Biochemist: The target is the putative sigma-54 modulation protein from Vibrio caribbeanicus.

Target sequence: MKINITGKNIEVTSAIRTHIESKFKKLEKWQADIISCQTSFCEEPNKQKKFEAIITVPKGQLFASAVNDDLYIAVNEVEQKLERQLNKLRHKPEARRTDKPELFEETE

Starting nanobody, numbered sequentially: QVQLVESGGGLVQAGGSLRLSCAASGSSFRLLSVGWYRQAPGKQRELVAVIYSNGLTAYADSVEGRSTISSDNAKNTVYLQLSSLKPEDTAVYYCNALLADRRNSSLYYTYWGQGTQVTVSS

The two are predicted to dock like this:
Amino acid sequence: MKINITGKNIEVTSAIRTHIESKFKKLEKWQADIISCQTSFCEEPNKQKKFEAIITVPKGQLFASAVNDDLYIAVNEVEQKLERQLNKLRHKPEARRTDKPELFEETE
Amino acid sequence: QVQLVESGGGLVQAGGSLRLSCAASGSSFRLLSVGWYRQAPGKQRELVAVIYSNGLTAYADSVEGRSTISSDNAKNTVYLQLSSLKPEDTAVYYCNALLADRRNSSLYYTYWGQGTQVTVSS
């Protein structure tokens, strides 16, 4: 799975890249559905690290983010959130998709 | 609140071109990406193209070389240029926006427009 990785105010080191790629390997069981995976990270105030990911699939777009002192933990949280969303989408009948806006709160 | 309005659809002859627009209106959001999807009668909705806020794009194989997605961030508008149109491109075209709240980045929305009909005659 090809993952685009952008660091906004943090250097994208080979260690960070390897960790993201390793954790996102769990998403490969949905690889036939994943059209694009865009990720970014930045440092926020108080040494907090934010990691965001956008996955584009045939049924729409999915987003997850996490903030943690440890960027590696934030990556793990985002991957877990994306797995849950992808699993829910797989079990959702496509004929029952709504045309109304869907609000998401990332605390899940 | 956010509204998405698609426009630019219509009837066109095979080989022709159309430019579709997806305009987002509303306040207090950060536009993360816009995907153009289409759905022909009796078919599942499929992606045509997507553009991300960093300018990166991706296209479905079915429209490779025949479409260009672009954005005008000043107008919160995304365009899909379709060319060399074929009858099999006939479908309702929808834009799907991914938006984050400017004040609370833990809140995000996926939002579909109402659709614009594209009909390609042979």

Structural biologist: Every structure and binding outcome here is computed rather than measured.

Biochemist: What does p.Ser33Thr + p.Ala58His do to the nanobody?

Structural biologist: Ser33 in CDR1 hydrogen-bonds to target Gln61, and Ala58 in CDR2 grazes target Ser36. The pair is expected to reduce affinity sharply. No reliable binding pose emerges; both replacements are larger, so crowding is possible.

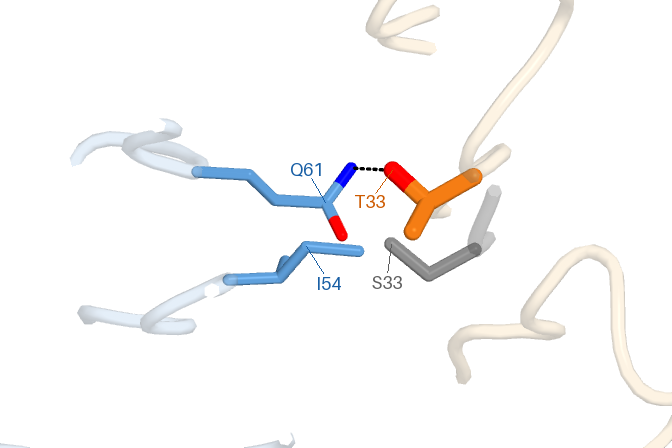
Binder p.Ser33Thr near target Ile54 and Gln61, with the old side chain gray, the new one orange and target residues blue. Dashes in these pictures mark polar contacts in a single prediction; a bond that most other predictions lack is treated as absent in the text.

Biochemist: What about p.Tyr52Phe + p.Leu98Ile + p.Ser106Asp?

Structural biologist: Tyr52 in CDR2 hydrogen-bonds to target Ser36 and Thr56. In CDR3, Leu98 rests against target Ile54, Gln61 and Phe63, while Ser106 pairs backbones with target Glu106. This variant is expected to reduce affinity. The pose shifts, with Ile98 keeping those partners, Asp106 finding no stable contact and Phe52 losing both hydrogen bonds. The missing hydroxyl may contribute.

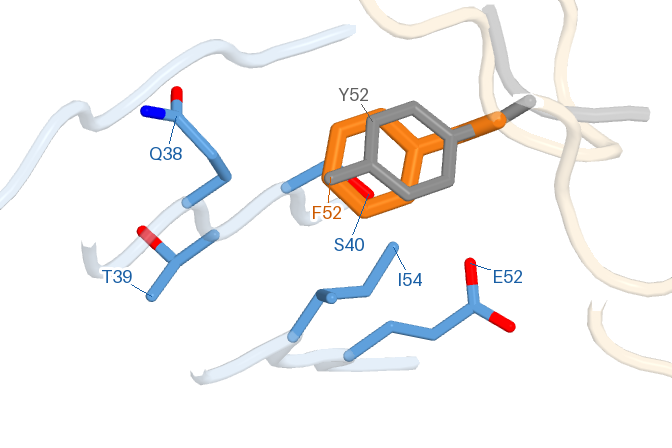
Binder p.Tyr52Phe near target Gln38, Thr39, Ser40 and Ile54, with the parent overlaid on the new pose.

Biochemist: And p.Gly35Asp + p.Leu56Ile?

Structural biologist: Gly35 in CDR1 lightly touches target Gln61, and Leu56 in CDR2 brushes target Asn4 and Gln38. A large reduction in affinity is expected. The complex cannot be modelled confidently. Perhaps a carboxylate fits poorly in glycine's space, though either substitution could be responsible.

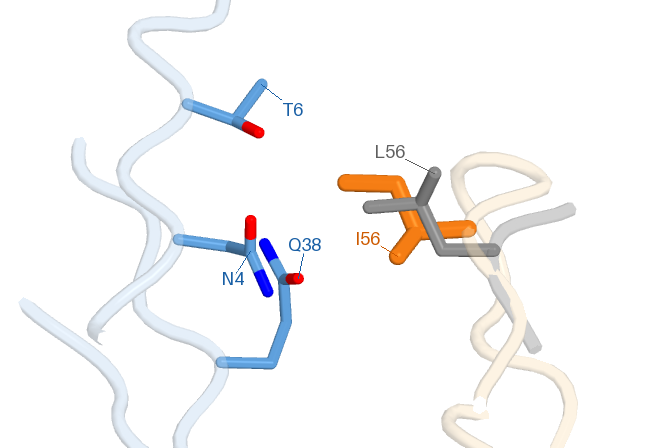
Binder p.Leu56Ile beside target Asn4, Thr6 and Gln38.

Biochemist: How does p.Ser33Glu + p.Gly35Ser + p.Tyr108Phe fare?

Structural biologist: Ser33 and Gly35 sit by target Gln61. Tyr108 in CDR3 lies against target Phe63, Phe104 and Glu106 and hydrogen-bonds to target Gln85. Together the substitutions are expected to reduce affinity greatly. Without a dependable pose, crowding near Gln61 is only a guess.

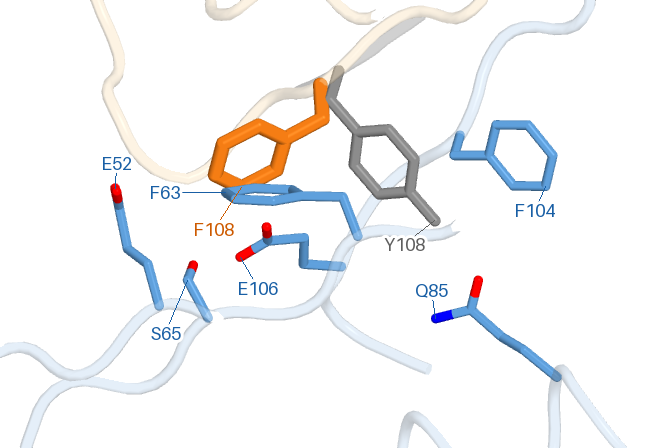
Binder p.Tyr108Phe overlaid on the parent's pose, near target Phe63, Gln85 and Phe104.

Biochemist: What happens with p.Tyr52Trp + p.Tyr111Trp?

Structural biologist: Besides its hydrogen bonds, Tyr52 leans on target Ser36, Gln38 and Ile54; Tyr111 in CDR3 meets target Pro101. Predicted affinity is essentially unchanged, so the parent stays. Trp52 keeps the packing without the bonds, while Trp111 contacts target Asp99, Lys100 and Pro101 and bonds to the backbone of target Thr98. Gains and losses may cancel.

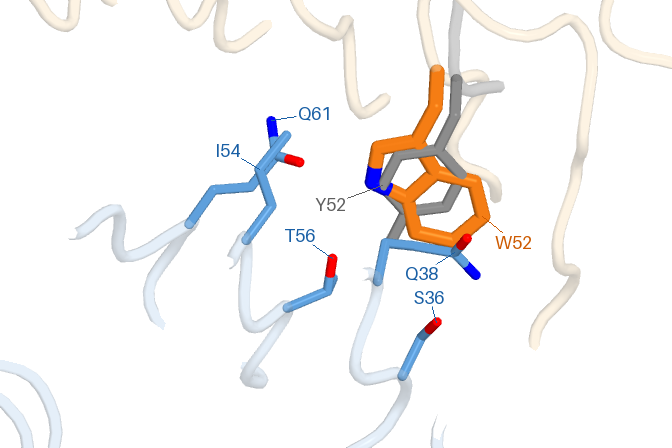
Binder p.Tyr52Trp with target Ser36, Gln38, Ile54 and Thr56.

Biochemist: And p.Leu32Trp + p.Ser33Gln + p.Tyr111Val?

Structural biologist: Leu32 in CDR1 touches target Phe63, while the other two meet target Gln61 and Pro101. This combination is expected to reduce affinity markedly. Its placement is uncertain, but extra bulk in CDR1 or the lost ring at 111 could be the cause.

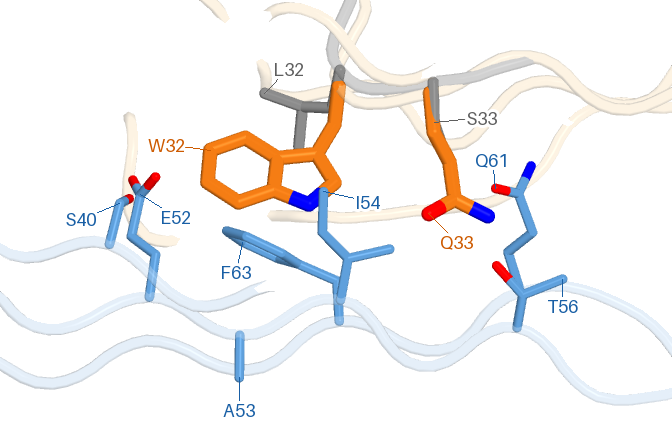
Binder p.Leu32Trp + p.Ser33Gln overlaid on the parent's pose, near target Ile54, Gln61 and Phe63.

Biochemist: What does p.Arg30Pro do alone?

Structural biologist: Arg30 in CDR1 forms a salt bridge with target Glu52 but sits near target Lys8 and Lys50. Proline is expected to enhance affinity, and this variant becomes the parent. Pro30 has no lasting contact. In the framework, Leu47 gains a backbone hydrogen bond with target Pro58, while Tyr37 loses its bonds to target Val57 and Gly60. Relief of charge repulsion or a stiffer loop might help.

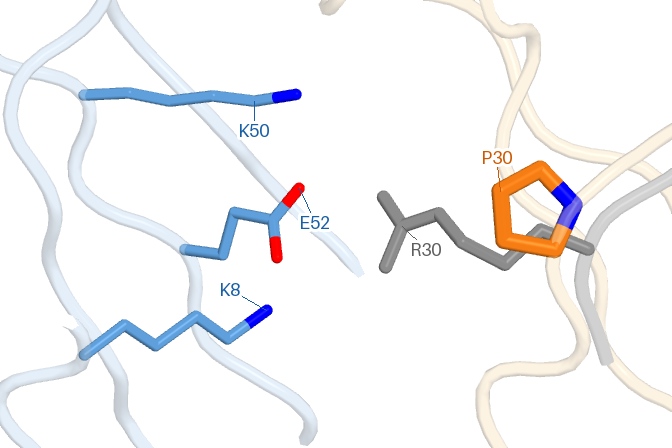
Binder p.Arg30Pro near target Lys8, Lys50 and Glu52.

Biochemist: On that parent, what about p.Leu56Asn?

Structural biologist: Leu56 now rests on target Asn4. The substitution is expected to reduce affinity substantially. Asn56 hydrogen-bonds to target Asn4 and Gln38, but binder Leu47 loses its backbone bond. In this setting, the new bonds may not repay the cost of stripping water from polar groups.

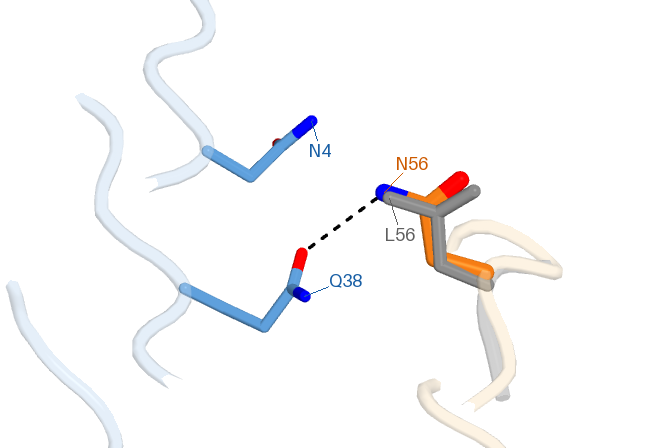
Binder p.Leu56Asn beside target Asn4 and Gln38.

Biochemist: How about p.Leu32Val + p.Tyr111Ile?

Structural biologist: The old residues contact target Phe63 and Pro101, respectively. Expected affinity is much reduced. Val32 still reaches Phe63, but Ile111 has no stable partner, and binder Thr110 loses its hold on target Glu102 and Phe104. A ring at 111 may help seat this stretch of CDR3.

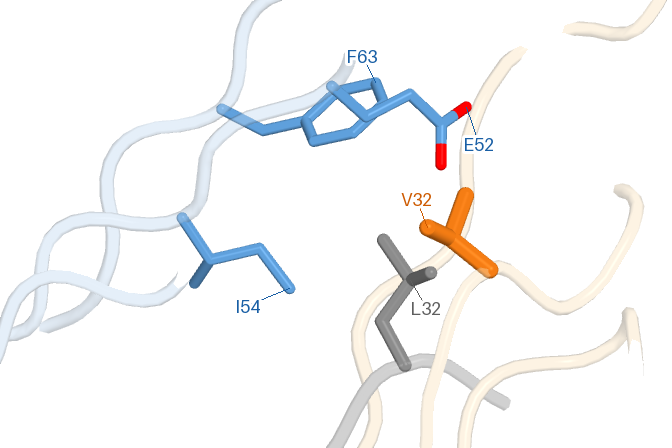
Binder p.Leu32Val with target Glu52, Ile54 and Phe63.

Biochemist: And p.Leu56Tyr + p.Tyr108Phe?

Structural biologist: Leu56 touches target Asn4, and Tyr108 combines aromatic packing with a hydrogen bond to target Gln85. These substitutions are expected to reduce affinity. Tyr56 still meets Asn4, and Phe108 sits against target Leu62, Phe63 and Phe104. The Gln85 bond disappears, as does binder Ser106's backbone pairing, and either loss could matter.

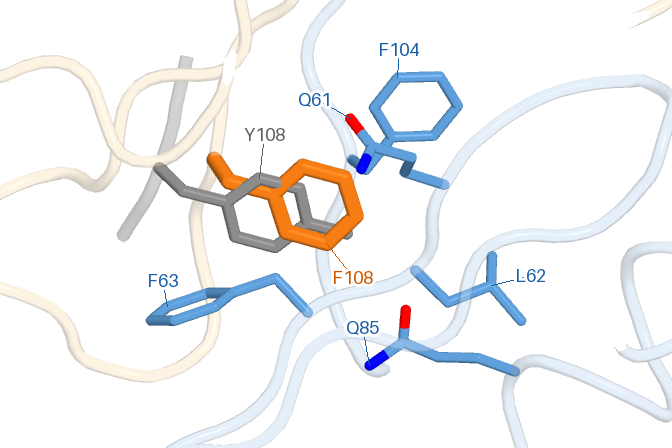
Binder p.Tyr108Phe among target Leu62, Phe63, Gln85 and Phe104.

Biochemist: What comes of p.Tyr52Phe + p.Ser106Gly?

Structural biologist: Tyr52 bonds to target Ser36 and Thr56, and Ser106 here bonds to target Lys81 and Glu106. A reduction in affinity is expected. Phe52 stays against target Gln38 and Ile54, while Gly106 only skims the surface. Both sites give up hydrogen bonds, a plausible cost that cannot be divided between them.

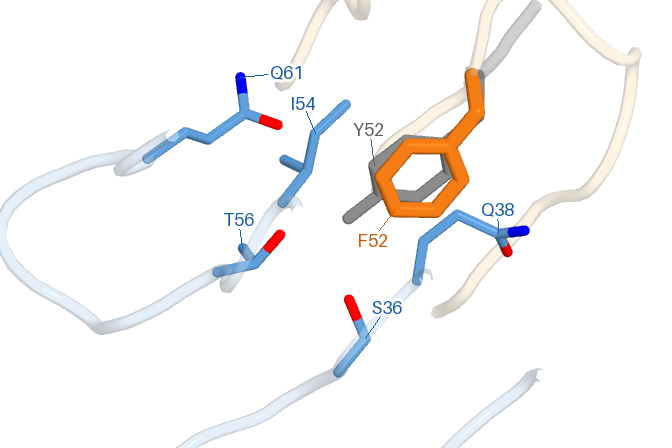
Binder p.Tyr52Phe near target Ser36, Gln38, Ile54 and Thr56.

Biochemist: What about p.Tyr52Gln + p.Tyr108Asp?

Structural biologist: The first ring covers target Gln38 and Ile54, the second target Phe63 and Phe104. Replacing both is expected to reduce affinity steeply. The binder shifts; Gln52 bonds to Gln38 and touches Ile54, but Asp108 holds nothing consistently. A small, charged side chain probably suits that aromatic patch poorly.

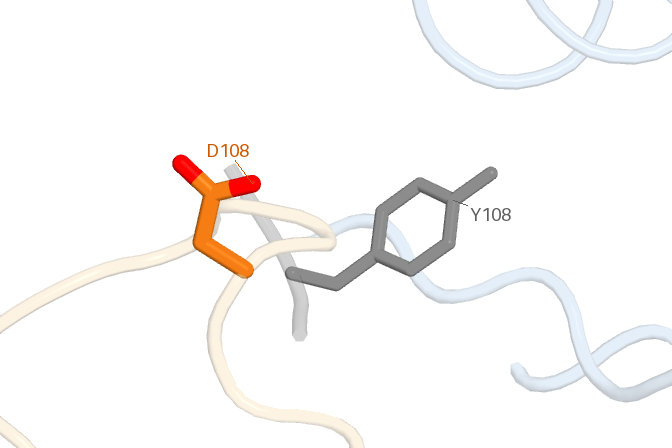
Binder p.Tyr108Asp, with the parent overlaid on the new pose and no target residue close enough to draw.

Biochemist: And p.Pro30Arg + p.Asn96Gly + p.Ser106Asp?

Structural biologist: Pro30 has no regular partner, Asn96 in CDR3 grazes target Gln61, and Ser106 bonds to target Lys81 and Glu106. The trio is expected to enhance affinity and becomes the parent. Arg30 regains its salt bridge to target Glu52, Gly96 makes no stable contact, and Asp106 forms a salt bridge with Lys81. These attractions may outweigh nearby like charges. No substitution is isolated, though, and Asp106 makes no such bridge in the earlier variant containing it.

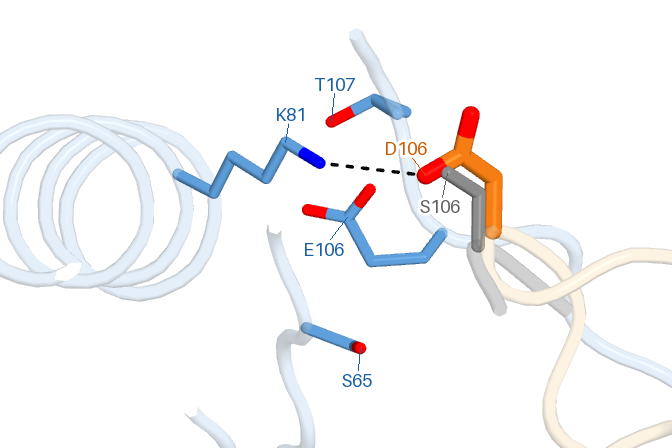
Binder p.Ser106Asp near target Ser65, Lys81 and Glu106.

Biochemist: From there, what does p.Tyr52Leu + p.Leu56Asp + p.Tyr108Met do?

Structural biologist: Tyr52 bonds to target Ser36 and Thr56, Leu56 meets target Asn4, and Tyr108 nestles against target Leu62, Phe63 and Gln85. The variant is expected to reduce affinity severely. No trustworthy pose results, possibly because both rings and their hydroxyls are gone.

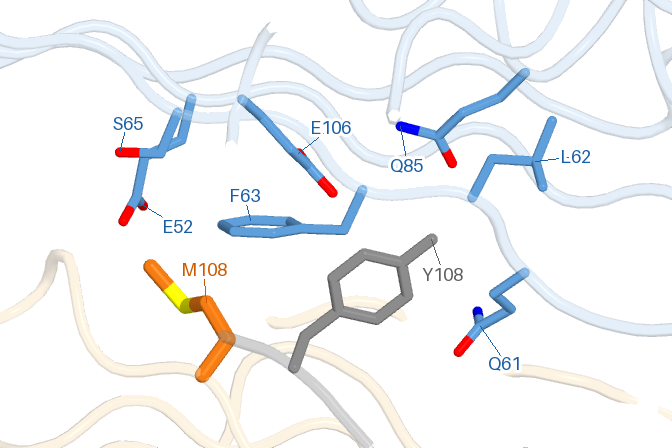
Binder p.Tyr108Met with target Leu62, Phe63 and Gln85.

Biochemist: How does p.Ser33Arg + p.Ala58Pro + p.Tyr111Gly compare?

Structural biologist: Ser33 bonds to target Gln61, Ala58 brushes target Ile35 and Ser36, and Tyr111 rests on target Pro101. Predicted affinity falls far below the parent's. The binding geometry is unresolved; arginine's bulk, proline's backbone constraint or the missing ring could each be disruptive.

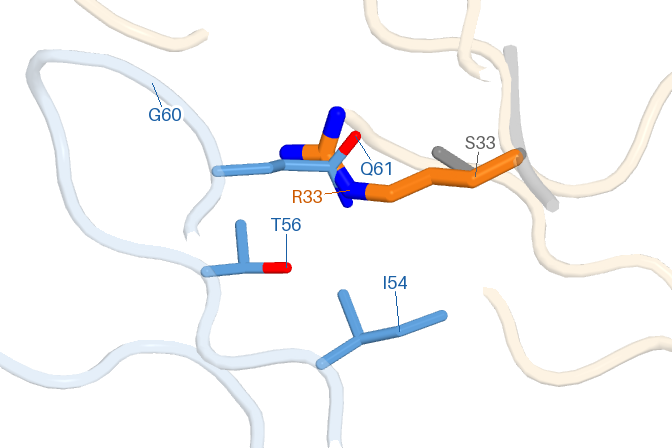
Binder p.Ser33Arg overlaid on the parent's pose, near target Ile54, Thr56, Gly60 and Gln61.

Biochemist: And p.Ser33Ala + p.Leu56Lys + p.Ala58Gly?

Structural biologist: On the target, these positions face Gln61, Asn4 and the Ile35–Ser36 pair, respectively. The set is expected to reduce affinity strongly. Ala33 cannot make serine's hydrogen bond, Lys56 only glances off target Asn4 and Gln38, and Gly58 loses touch. Several lost contacts may add up.

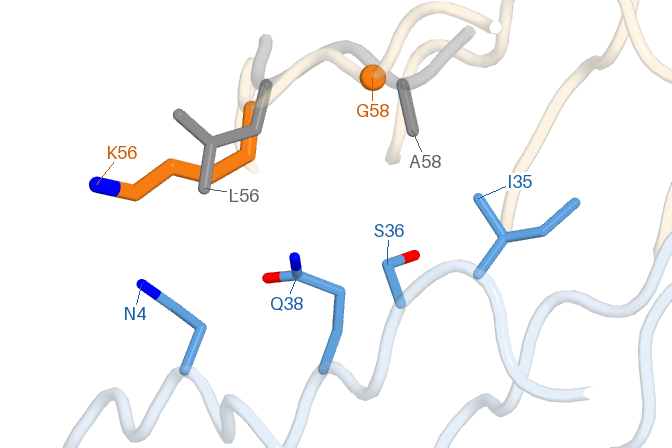
Binder p.Leu56Lys + p.Ala58Gly near target Asn4, Ile35, Ser36 and Gln38.

Biochemist: What happens with p.Ala58His + p.Tyr108His?

Structural biologist: Ala58 just reaches target Ile35 and Ser36, while Tyr108 engages target Leu62, Phe63, Gln85 and Phe104. A large reduction in affinity is expected. In a shifted pose, His58 leans on Ile35 and His108 retains only Phe63. The smaller, more polar ring may cover that patch inadequately, although His58 could also displace the binder.

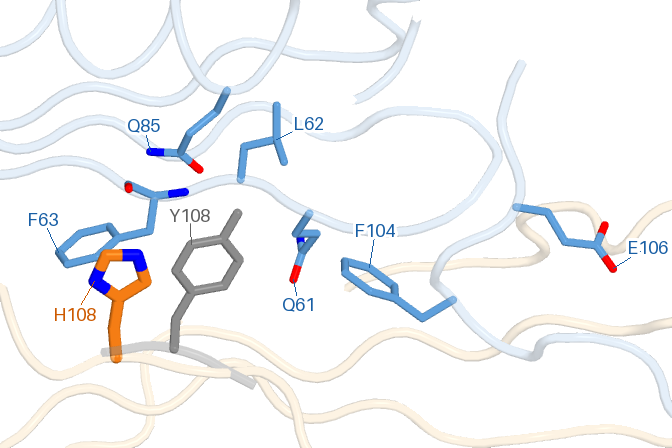
Binder p.Tyr108His among target Leu62, Phe63, Gln85 and Phe104.

Biochemist: What about p.Leu32Asn?

Structural biologist: Leu32 lies against target Ile54 and Phe63 in this parent. This substitution alone is expected to reduce affinity greatly. There is no convincing pose, but asparagine is polar and roughly similar in shape, which suggests that the site needs a hydrophobic side chain.

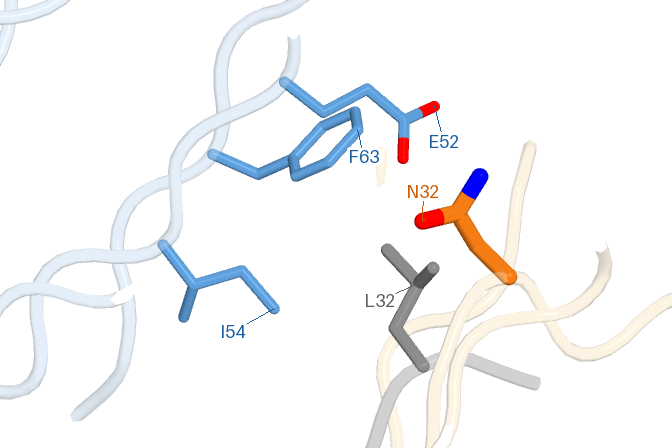
Binder p.Leu32Asn beside target Glu52, Ile54 and Phe63.

Biochemist: And p.Leu56Asn + p.Tyr108Trp?

Structural biologist: Leu56 contacts target Asn4; Tyr108 sits on target Leu62 and Phe63 and bonds to target Gln85 and Phe104. The pair is expected to enhance affinity and is carried forward. The pose shifts, and Asn56 bonds to target Asn4 and Gln38. Trp108 spreads across target Leu62, Phe63, Gln85 and Arg97 and hydrogen-bonds to the Phe63 backbone. The broad indole is a tempting explanation, since Asn56 alone fares badly, but that result comes from another parent and Trp108 is never isolated.

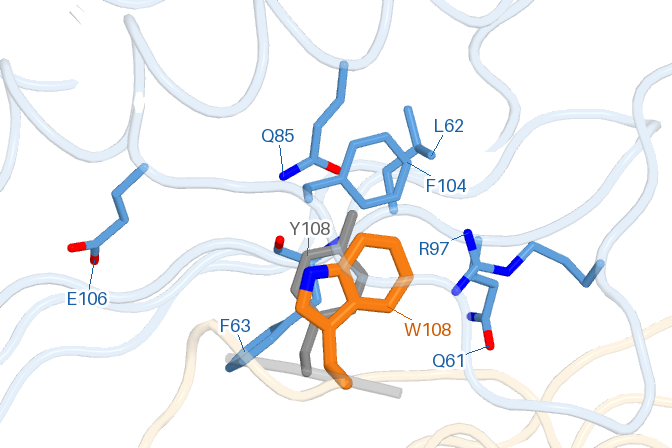
Binder p.Tyr108Trp among target Leu62, Phe63, Gln85 and Arg97.

Biochemist: Which design is best overall?

Structural biologist: That one, which is expected to enhance affinity greatly over the start. It carries p.Leu56Asn + p.Asn96Gly + p.Ser106Asp + p.Tyr108Trp, with Arg30 restored.

Final sequence: QVQLVESGGGLVQAGGSLRLSCAASGSSFRLLSVGWYRQAPGKQRELVAVIYSNGNTAYADSVEGRSTISSDNAKNTVYLQLSSLKPEDTAVYYCGALLADRRNSDLWYTYWGQGTQVTVSS

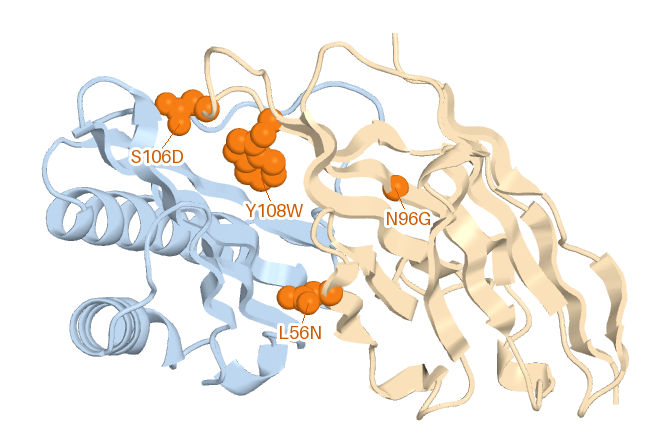
The final complex, with the target pale blue, the binder pale orange and side chains that differ from the start as orange spheres.

Biochemist: So what does this target want from a binder?

Structural biologist: The predictions favor hydrophobic cover for target Ile54 and Phe63, supplied by binder Leu32, Leu98 and a large aromatic at 108 that can also donate a hydrogen bond. Around that core, they favor a small Ser33 bonding to target Gln61, and Tyr52 offering its hydroxyl to target Ser36 and Thr56. The best design also pairs binder Arg30 with target Glu52, Asp106 with target Lys81, and Asn56 with target Asn4 and Gln38, though the value of each appears to depend on the surrounding substitutions.

They disfavor polar asparagine at binder position 32. Less certainly, because the substitutions come in groups, they argue against replacing Ser33, Gly35 or Ala58, or giving up the aromatic side chains at 52, 108 and 111. A new hydrogen bond alone does not ensure higher predicted affinity, so weigh it against the contacts lost elsewhere.